Side-chain changes in a minibinder against a TusA family sulfurtransferase

The target was a sulfurtransferase TusA family protein.

Target sequence: MTSSSPSSSPPTSSSPGDELDIRGEVCPFTFVRTKLALESLPMGSVLRVITDHEPASRNIPRSATEWGQEVVAVAPLSPGIWAIDLRKRVR

Starting binder, the first baseline: MSFEEQVKKIVRILRRFAKKNPEFSDISEQVIKNFEEEFKSNPDKRREIVRERKEMVHLLIEFYKENKGGGLTEEEAEELLEELEEIAD

Backbone model:
Amino acid sequence: MTSSSPSSSPPTSSSPGDELDIRGEVCPFTFVRTKLALESLPMGSVLRVITDHEPASRNIPRSATEWGQEVVAVAPLSPGIWAIDLRKRVR
Amino acid sequence: MSFEEQVKKIVRILRRFAKKNPEFSDISEQVIKNFEEEFKSNPDKRREIVRERKEMVHLLIEFYKENKGGGLTEEEAEELLEELEEIAD
């Protein structure tokens, strides 16, 4: 009568991808790493940068804006850790 | 000098730097890869791309010169910086 054999559901996974963890880096490498990562992404992508270097939480958004990219968000993730979300708007 | 020649010289300088500073090999190869890809993909922005990459390479060499972590002497770092500055008009 009823036989059911549902196939496996596709797993729900977090998006991999477009995250850059630069904890432990200091200026100028924080922005160098960010620039390289964003250059590698397709136009319109969002890169999340994770840093534990407090000056980078101000300097990366400023430099990205001057470069012509979009700063989507800057927010603490936990004490001493910040996330900076950047959208690629130019090369 | 053509922009293609400028790219080759900048790449050579950064590779010489990385050879003396193996802990910089990873970031140096990433810089080179992105440089060559940006240069190829953006023929209308070649001068800007070369200038930006020269500035980035200059920053890396200066950081290492001031922090004395690798195999470069101050004189060797200055020679690389002079070669780098000679690339522009």
């Amino acid at each position: 009568m009823t036989s059911s054999s549902p196939s496996s559901s596709p797993p729900t996974s977090s998006s991999p991808g477009d995250e850059l963890d630069i904890r432990g880096e200091v200026c100028p490498f924080t922005f160098v790493r960010t620039k390289l990562a964003l250059e590698s992404l397709p136009m319109g992508s969002v890169l999340r940068v994770i840093t534990d270097h407090e000056p980078a939480s101000r300097n990366i958004p400023r430099s990205a804006t001057e470069w012509g990219q979009e700063v989507v968000a800057v927010a603490p993730l936990s004490p001493g850790i910040w996330a900076i979300d950047l959208r690629k708007r130019v090369r | 000098m053509s922009f293609e020649e400028q790219v080759k010289k900048i790449v050579r300088i950064l590779r010489r730097f990385a050879k003396k500073n193996p802990e910089f090999s990873d970031i140096s190869e990433q810089v080179i890869k992105n440089f060559e890809e940006e240069f190829k993909s953006n023929p209308d922005k070649r001068r800007e791309i070369v200038r930006e990459r020269k500035e980035m390479v200059h920053l890396l060499i200066e950081f290492y010169k001031e922090n004395k972590g690798g195999g470069l002497t101050e004189e060797e770092a200055e020679e690389l910086l002079e070669e780098l500055e000679e690339i522009a008009d």

All structures and binding effects here were computed, not measured, and may be mistaken.

With E52→S + L59→I applied, predicted binding was reduced. In the baseline, both positions lay on the binder's third helix, where E52 formed a salt bridge with target R91 and L59 rested against target P28. Serine is too short and uncharged to replace that bridge, while isoleucine stays hydrophobic but branches nearer the backbone. The variant could not be placed reliably on the target, so its contacts were unknown.

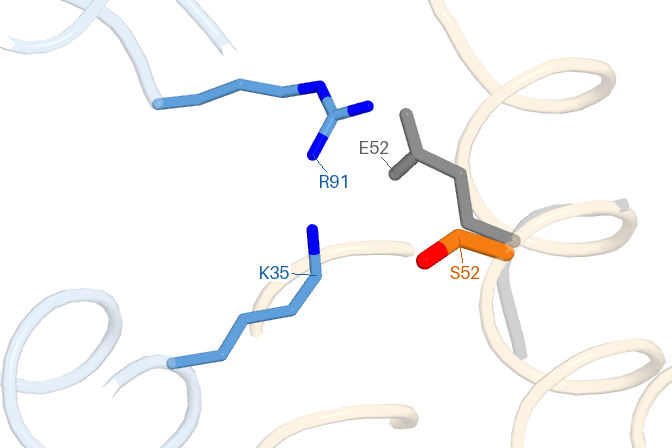
E52→S near target K35 and R91, overlaid on the baseline pose, with the old side chain gray, the new one orange and target residues blue. These views use one predicted model apiece and draw its polar contacts as dashes; the text goes by what most predictions agree on, which may be fewer bonds.

Once I27→V + E52→K was made, the modelled grip was far looser than the baseline's. I27, on the second helix, had contacted target F29, V32 and R33, and valine is one carbon smaller. Lysine put a positive charge where glutamate had paired with target R91. Repulsion was a plausible cause, although no dependable complex emerged to show it.

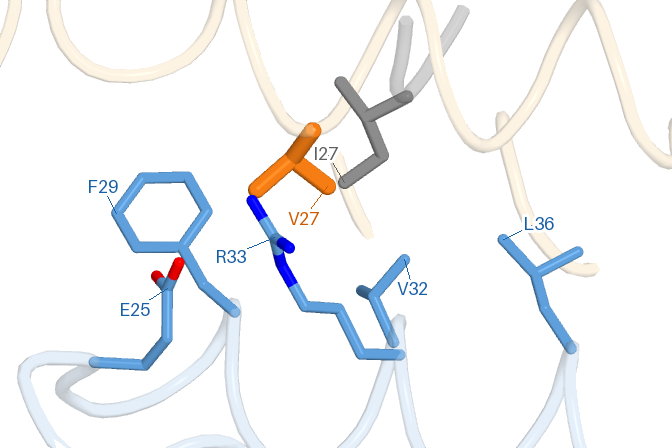
I27→V with target E25, F29, V32, R33 and L36.

The E52→Q + L60→V variant was expected to bind more weakly than the baseline. Glutamine kept the reach of E52 without its charge, and valine shortened a third-helix side chain that had lain against target F29. Either could have loosened the interface, and the binding mode was left uncertain.

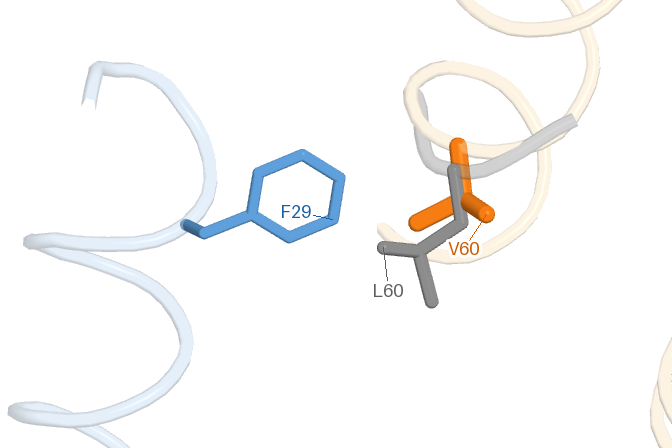
L60→V near target F29, overlaid on the baseline pose.

With L60→R + F63→Y applied, predicted binding fell sharply. Binder L60 and F63 had both met target F29, with F63 also covering target P28. The changes brought a charge and a hydroxyl to this nonpolar patch, where burying either would probably be costly. No credible pose was found.

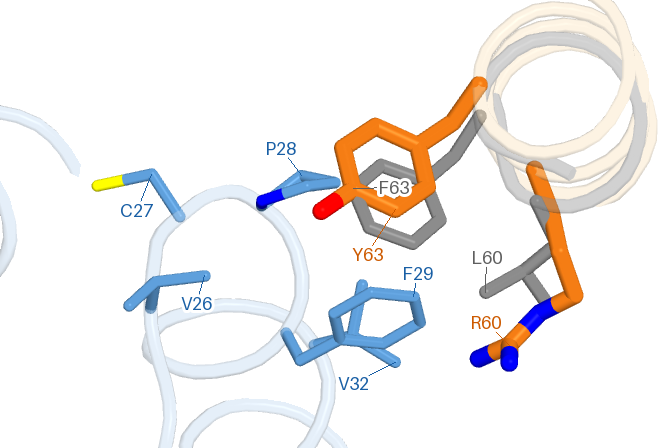
L60→R + F63→Y near target P28, F29 and V32, overlaid on the baseline pose.

Once K45→Y + R53→S was made, the computed hold on the target slackened. K45, in a binder loop, had only grazed target R91, whereas R53 on the third helix had formed a salt bridge with target E39. Losing that bridge seemed the likelier cause, but the changes were not separated and the variant's position was unresolved.

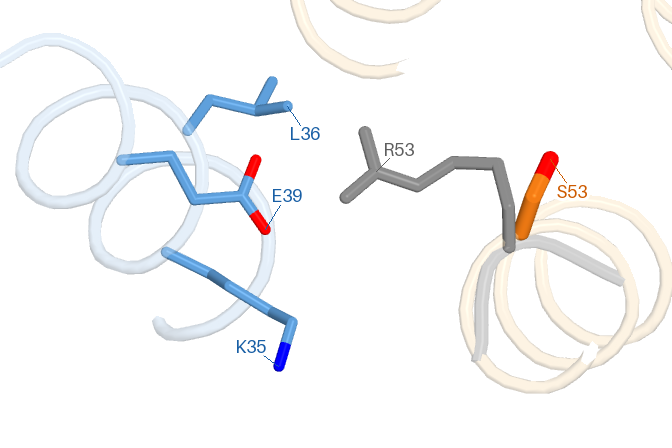
R53→S near target K35, L36 and E39, overlaid on the baseline pose.

The E48→F + M56→T variant was expected to bind much more weakly. On the third helix, E48 had paired with target R91, and M56 had lain across target V32 and K35. Phenylalanine removed the charge, and short, polar threonine probably could not fill the space of methionine. The modelling gave no trustworthy complex.

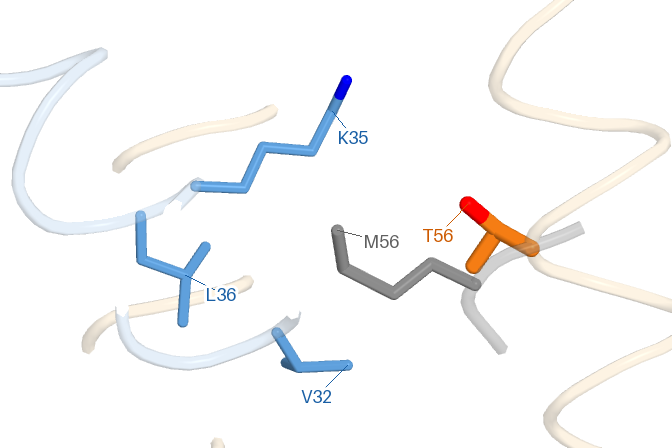
M56→T near target V32, K35 and L36, overlaid on the baseline pose.

With I27→W + E52→W applied, predicted binding was greatly reduced. Tryptophan may have been too bulky for the place I27 had occupied against target F29, V32 and R33, and at position 52 it offered target R91 no opposite charge. Where the rings would sit could not be established.

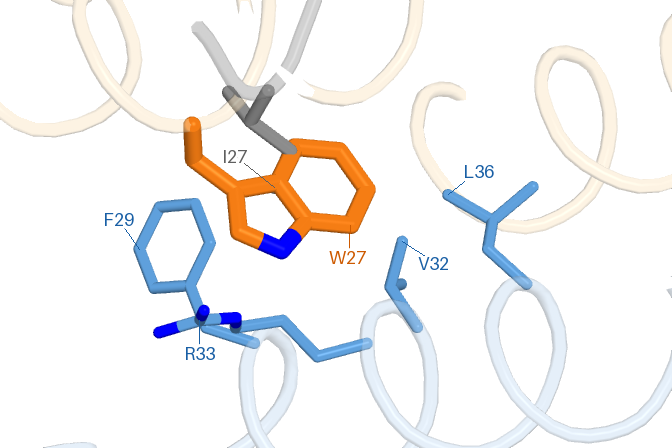
I27→W with target F29, V32, R33 and L36.

Once E52→Y + L59→M was made, the modelled grip became far looser. Tyrosine replaced an acidic partner of target R91, and methionine put a longer, more flexible chain at the contact with target P28. The pose was again unreliable, and loss of the E52 charge was a recurring suspect.

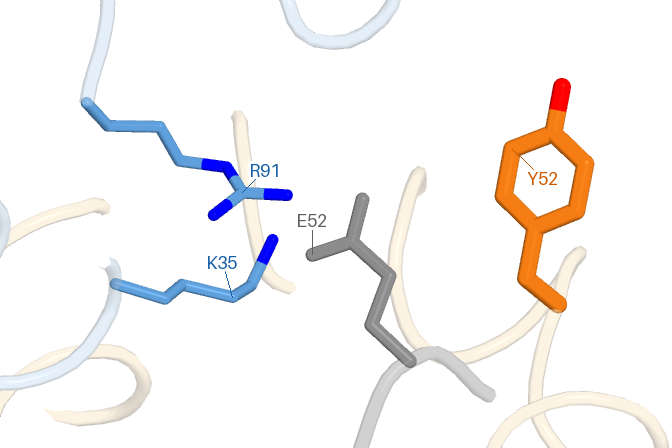
E52→Y near target K35 and R91, overlaid on the baseline pose.

The E38→D + E52→F variant was expected to bind far less tightly. E38, on the second helix, had shared target R91 with binder E52. Aspartate kept the charge with less reach, and phenylalanine discarded it, so both salt bridges may have suffered. No well-defined complex was available to check.

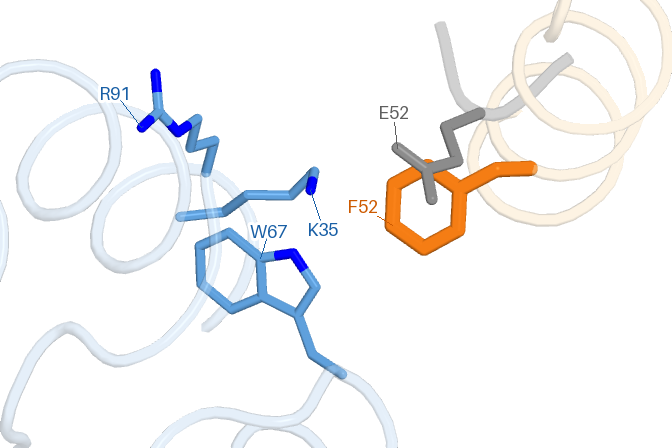
E52→F with target K35, W67 and R91.

With V31→E + E38→D applied, predicted binding dropped steeply. V31, on the second helix, had made a hydrophobic contact with target L36, for which a carboxylate is a poor match. The shorter acid at position 38 may also have fallen short of target R91. The variant found no convincing placement.

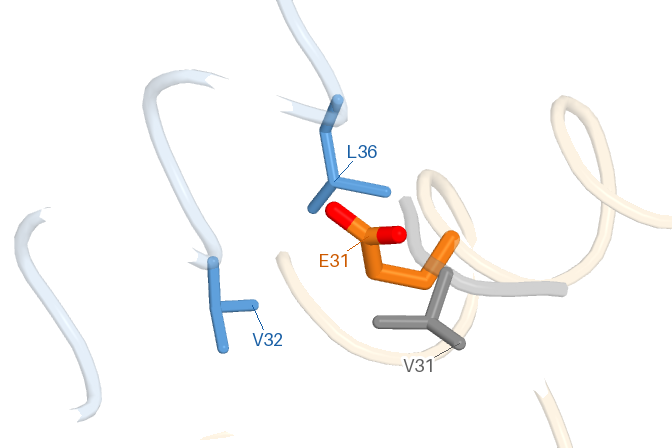
V31→E near target V32 and L36, overlaid on the baseline pose.

Once I27→F + N34→H was made, the computed grip was much weaker. I27 had fitted against target F29, V32 and R33, and N34, two helical turns along, against target L36. Rigid rings at both positions may have crowded the target helix, though the pose was too uncertain to tell.

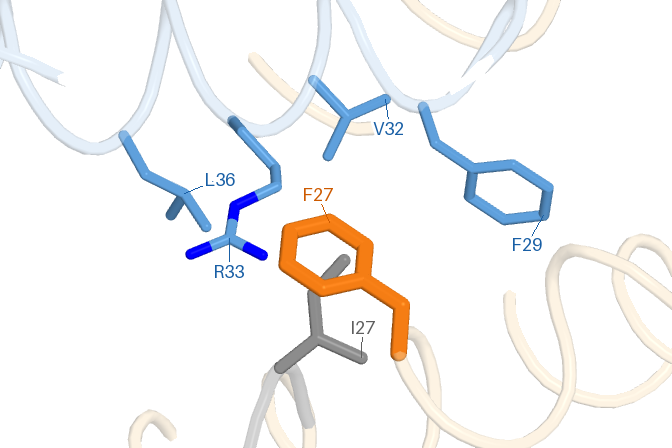
I27→F with target F29, V32, R33 and L36.

The I27→V + E52→L variant was expected to bind far more weakly. Valine trimmed the side chain facing target F29, V32 and R33, while leucine approximated the size of glutamate but could not form its salt bridge with target R91. As with the other replacements of E52, no reliable complex resulted.

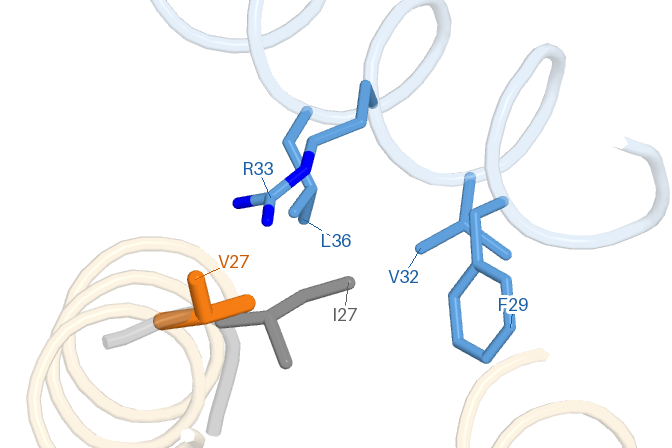
I27→V near target F29, V32, R33 and L36, overlaid on the baseline pose.

With F24→K + S41→E applied, predicted binding was greatly enhanced, and this variant became the baseline. F24, in the loop before the second helix, had leaned on target F29. Lysine kept that contact and added a salt bridge with target E25, despite lying near the like charge of target R33. Its hydrocarbon stem and charged tip appeared well suited to the edge of a nonpolar patch. Position 41, on the second helix, made no lasting target contact before or after, although an indirect contribution could not be excluded.

Other contacts also differed in the new baseline. Binder Q30 now touched target L36, and binder N34 hydrogen-bonded to target E39 and the backbone of target L36. Binder E52 paired with target K35 instead of R91, close to the like charge of target E39.

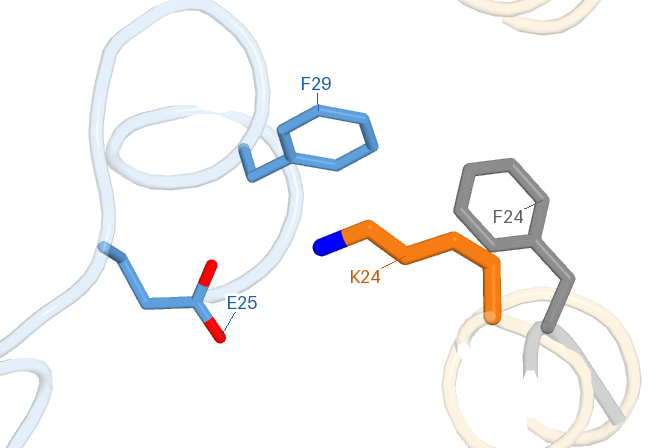
F24→K with target E25 and F29.

Once I27→V + R53→W was made, the modelled grip was far looser than the new baseline's. Valine made the contact with the target helix smaller, and tryptophan put a bulky, uncharged ring where R53 had paired with target E39. The lost bridge would also fit the result with R53→S, but no dependable pose confirmed this.

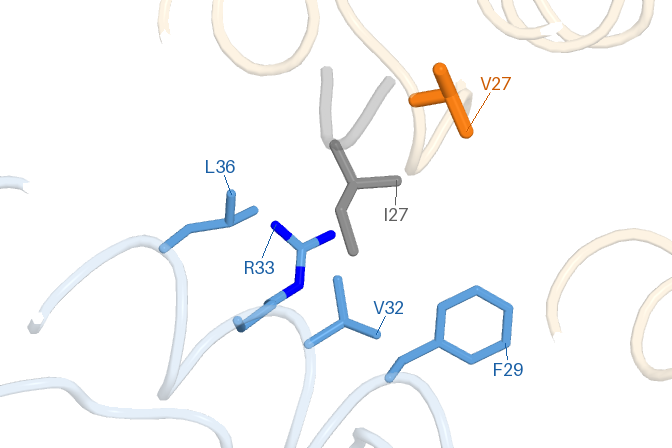
I27→V near target F29, V32, R33 and L36, overlaid on the baseline pose.

The N34→Q + E52→D variant was expected to bind much less tightly. Both changes preserved the functional group but altered its reach. A longer amide may have overshot the hydrogen bonds to target L36 and E39, and a shorter acid may have missed target K35. The new contacts could not be determined.

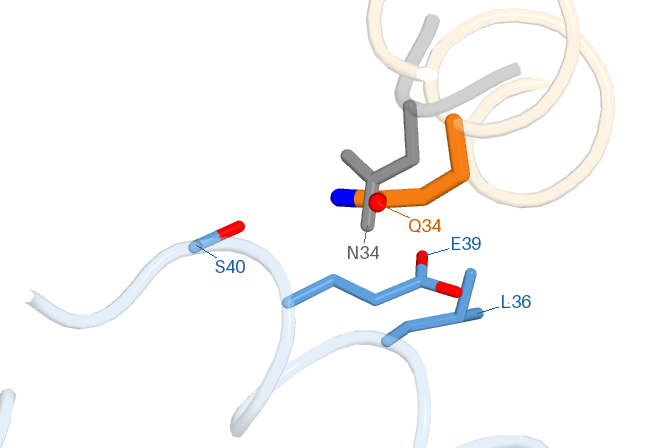
N34→Q near target L36, E39 and S40, overlaid on the baseline pose.

With E38→F + N42→S applied, predicted binding was strongly reduced. E38 had formed a salt bridge with target R91, which the binder loop residue N42 only brushed in this baseline. Removal of the acid was the more plausible cause, although the variant had no settled pose.

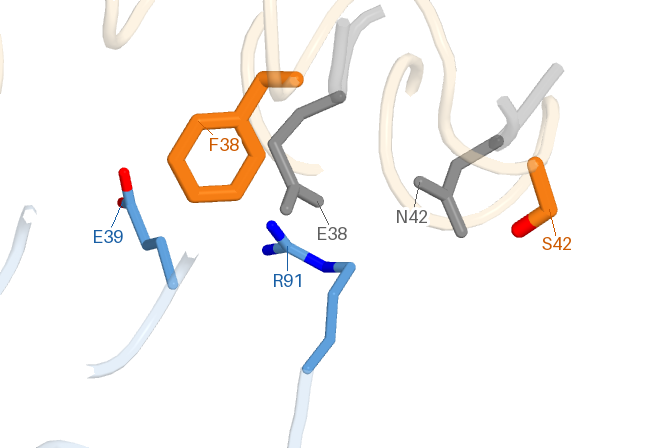
E38→F + N42→S near target E39 and R91, overlaid on the baseline pose.

Once L59→V + L60→F was made, the computed grip was about as tight as the baseline's, and the changes were not kept. Valine retained the contact with target P28. Phenylalanine still met target F29 and also reached target V32. The patch seemed to tolerate this redistribution of hydrophobic bulk without any net benefit.

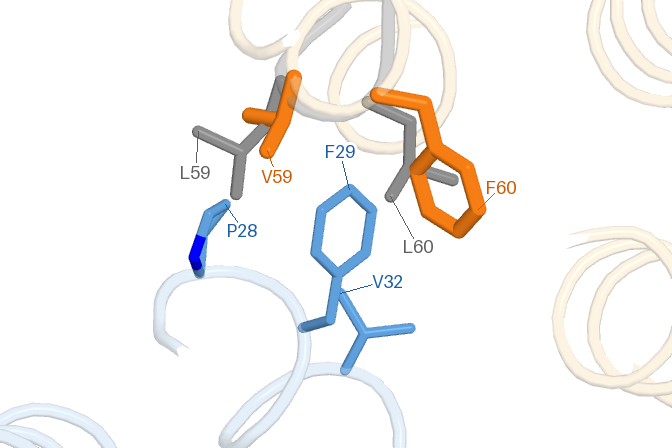
L59→V + L60→F with target P28, F29 and V32.

The I27→V + L59→I variant was expected to bind more tightly, and it became the baseline. V27 kept the contact with target R33 but gave up those with target F29 and V32. I59 met target P28 as leucine had, and binder N34 gained a packing contact with target E39. These contacts did not clearly explain the gain, and neither change was tested alone. Both had appeared in weaker variants, which suggested that the accompanying changes at binder positions 52 and 53 were responsible there.

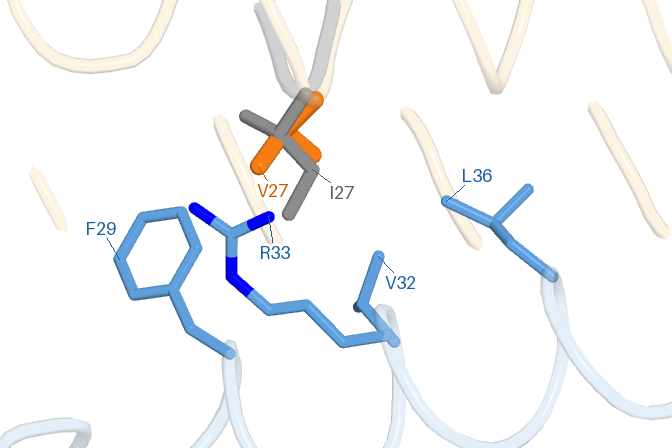
I27→V with target F29, V32, R33 and L36.

The best design overall carried F24→K + I27→V + S41→E + L59→I. It had a confidently modelled interface and was predicted to bind far better than the starting binder.

Final sequence: MSFEEQVKKIVRILRRFAKKNPEKSDVSEQVIKNFEEEFKENPDKRREIVRERKEMVHILIEFYKENKGGGLTEEEAEELLEELEEIAD

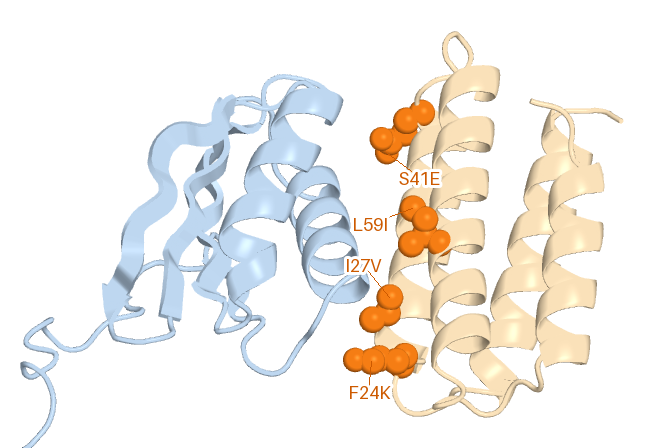
The final complex, with the target pale blue, the binder pale orange and side chains that differ from the start as orange spheres.

The predictions favored a hydrophobic centre bordered by matched charges. Binder I59, L60, F63 and Y64 covered target P28 and F29, M56 spanned target V32 and K35, and Q30 and V31 met target L36. Modest nonpolar exchanges were tolerated at binder positions 59 and 60, and position 27 suited a small branched side chain. Around this centre, the favored binder had lysine at 24 for target E25, aspartate at 26 for target R33, glutamate at 38 for target R91, glutamate at 52 for target K35 and arginine at 53 for target E39, with asparagine at 34 supplying hydrogen bonds.

Because changes were always paired, individual preferences remained inferences. The predictions argued against replacing binder E38, E52 or R53, even with a shorter acid in place of glutamate. They also disfavored aromatic rings at position 27, larger side chains at 34, a short polar residue at 56, and charges at the hydrophobic positions 31 and 60.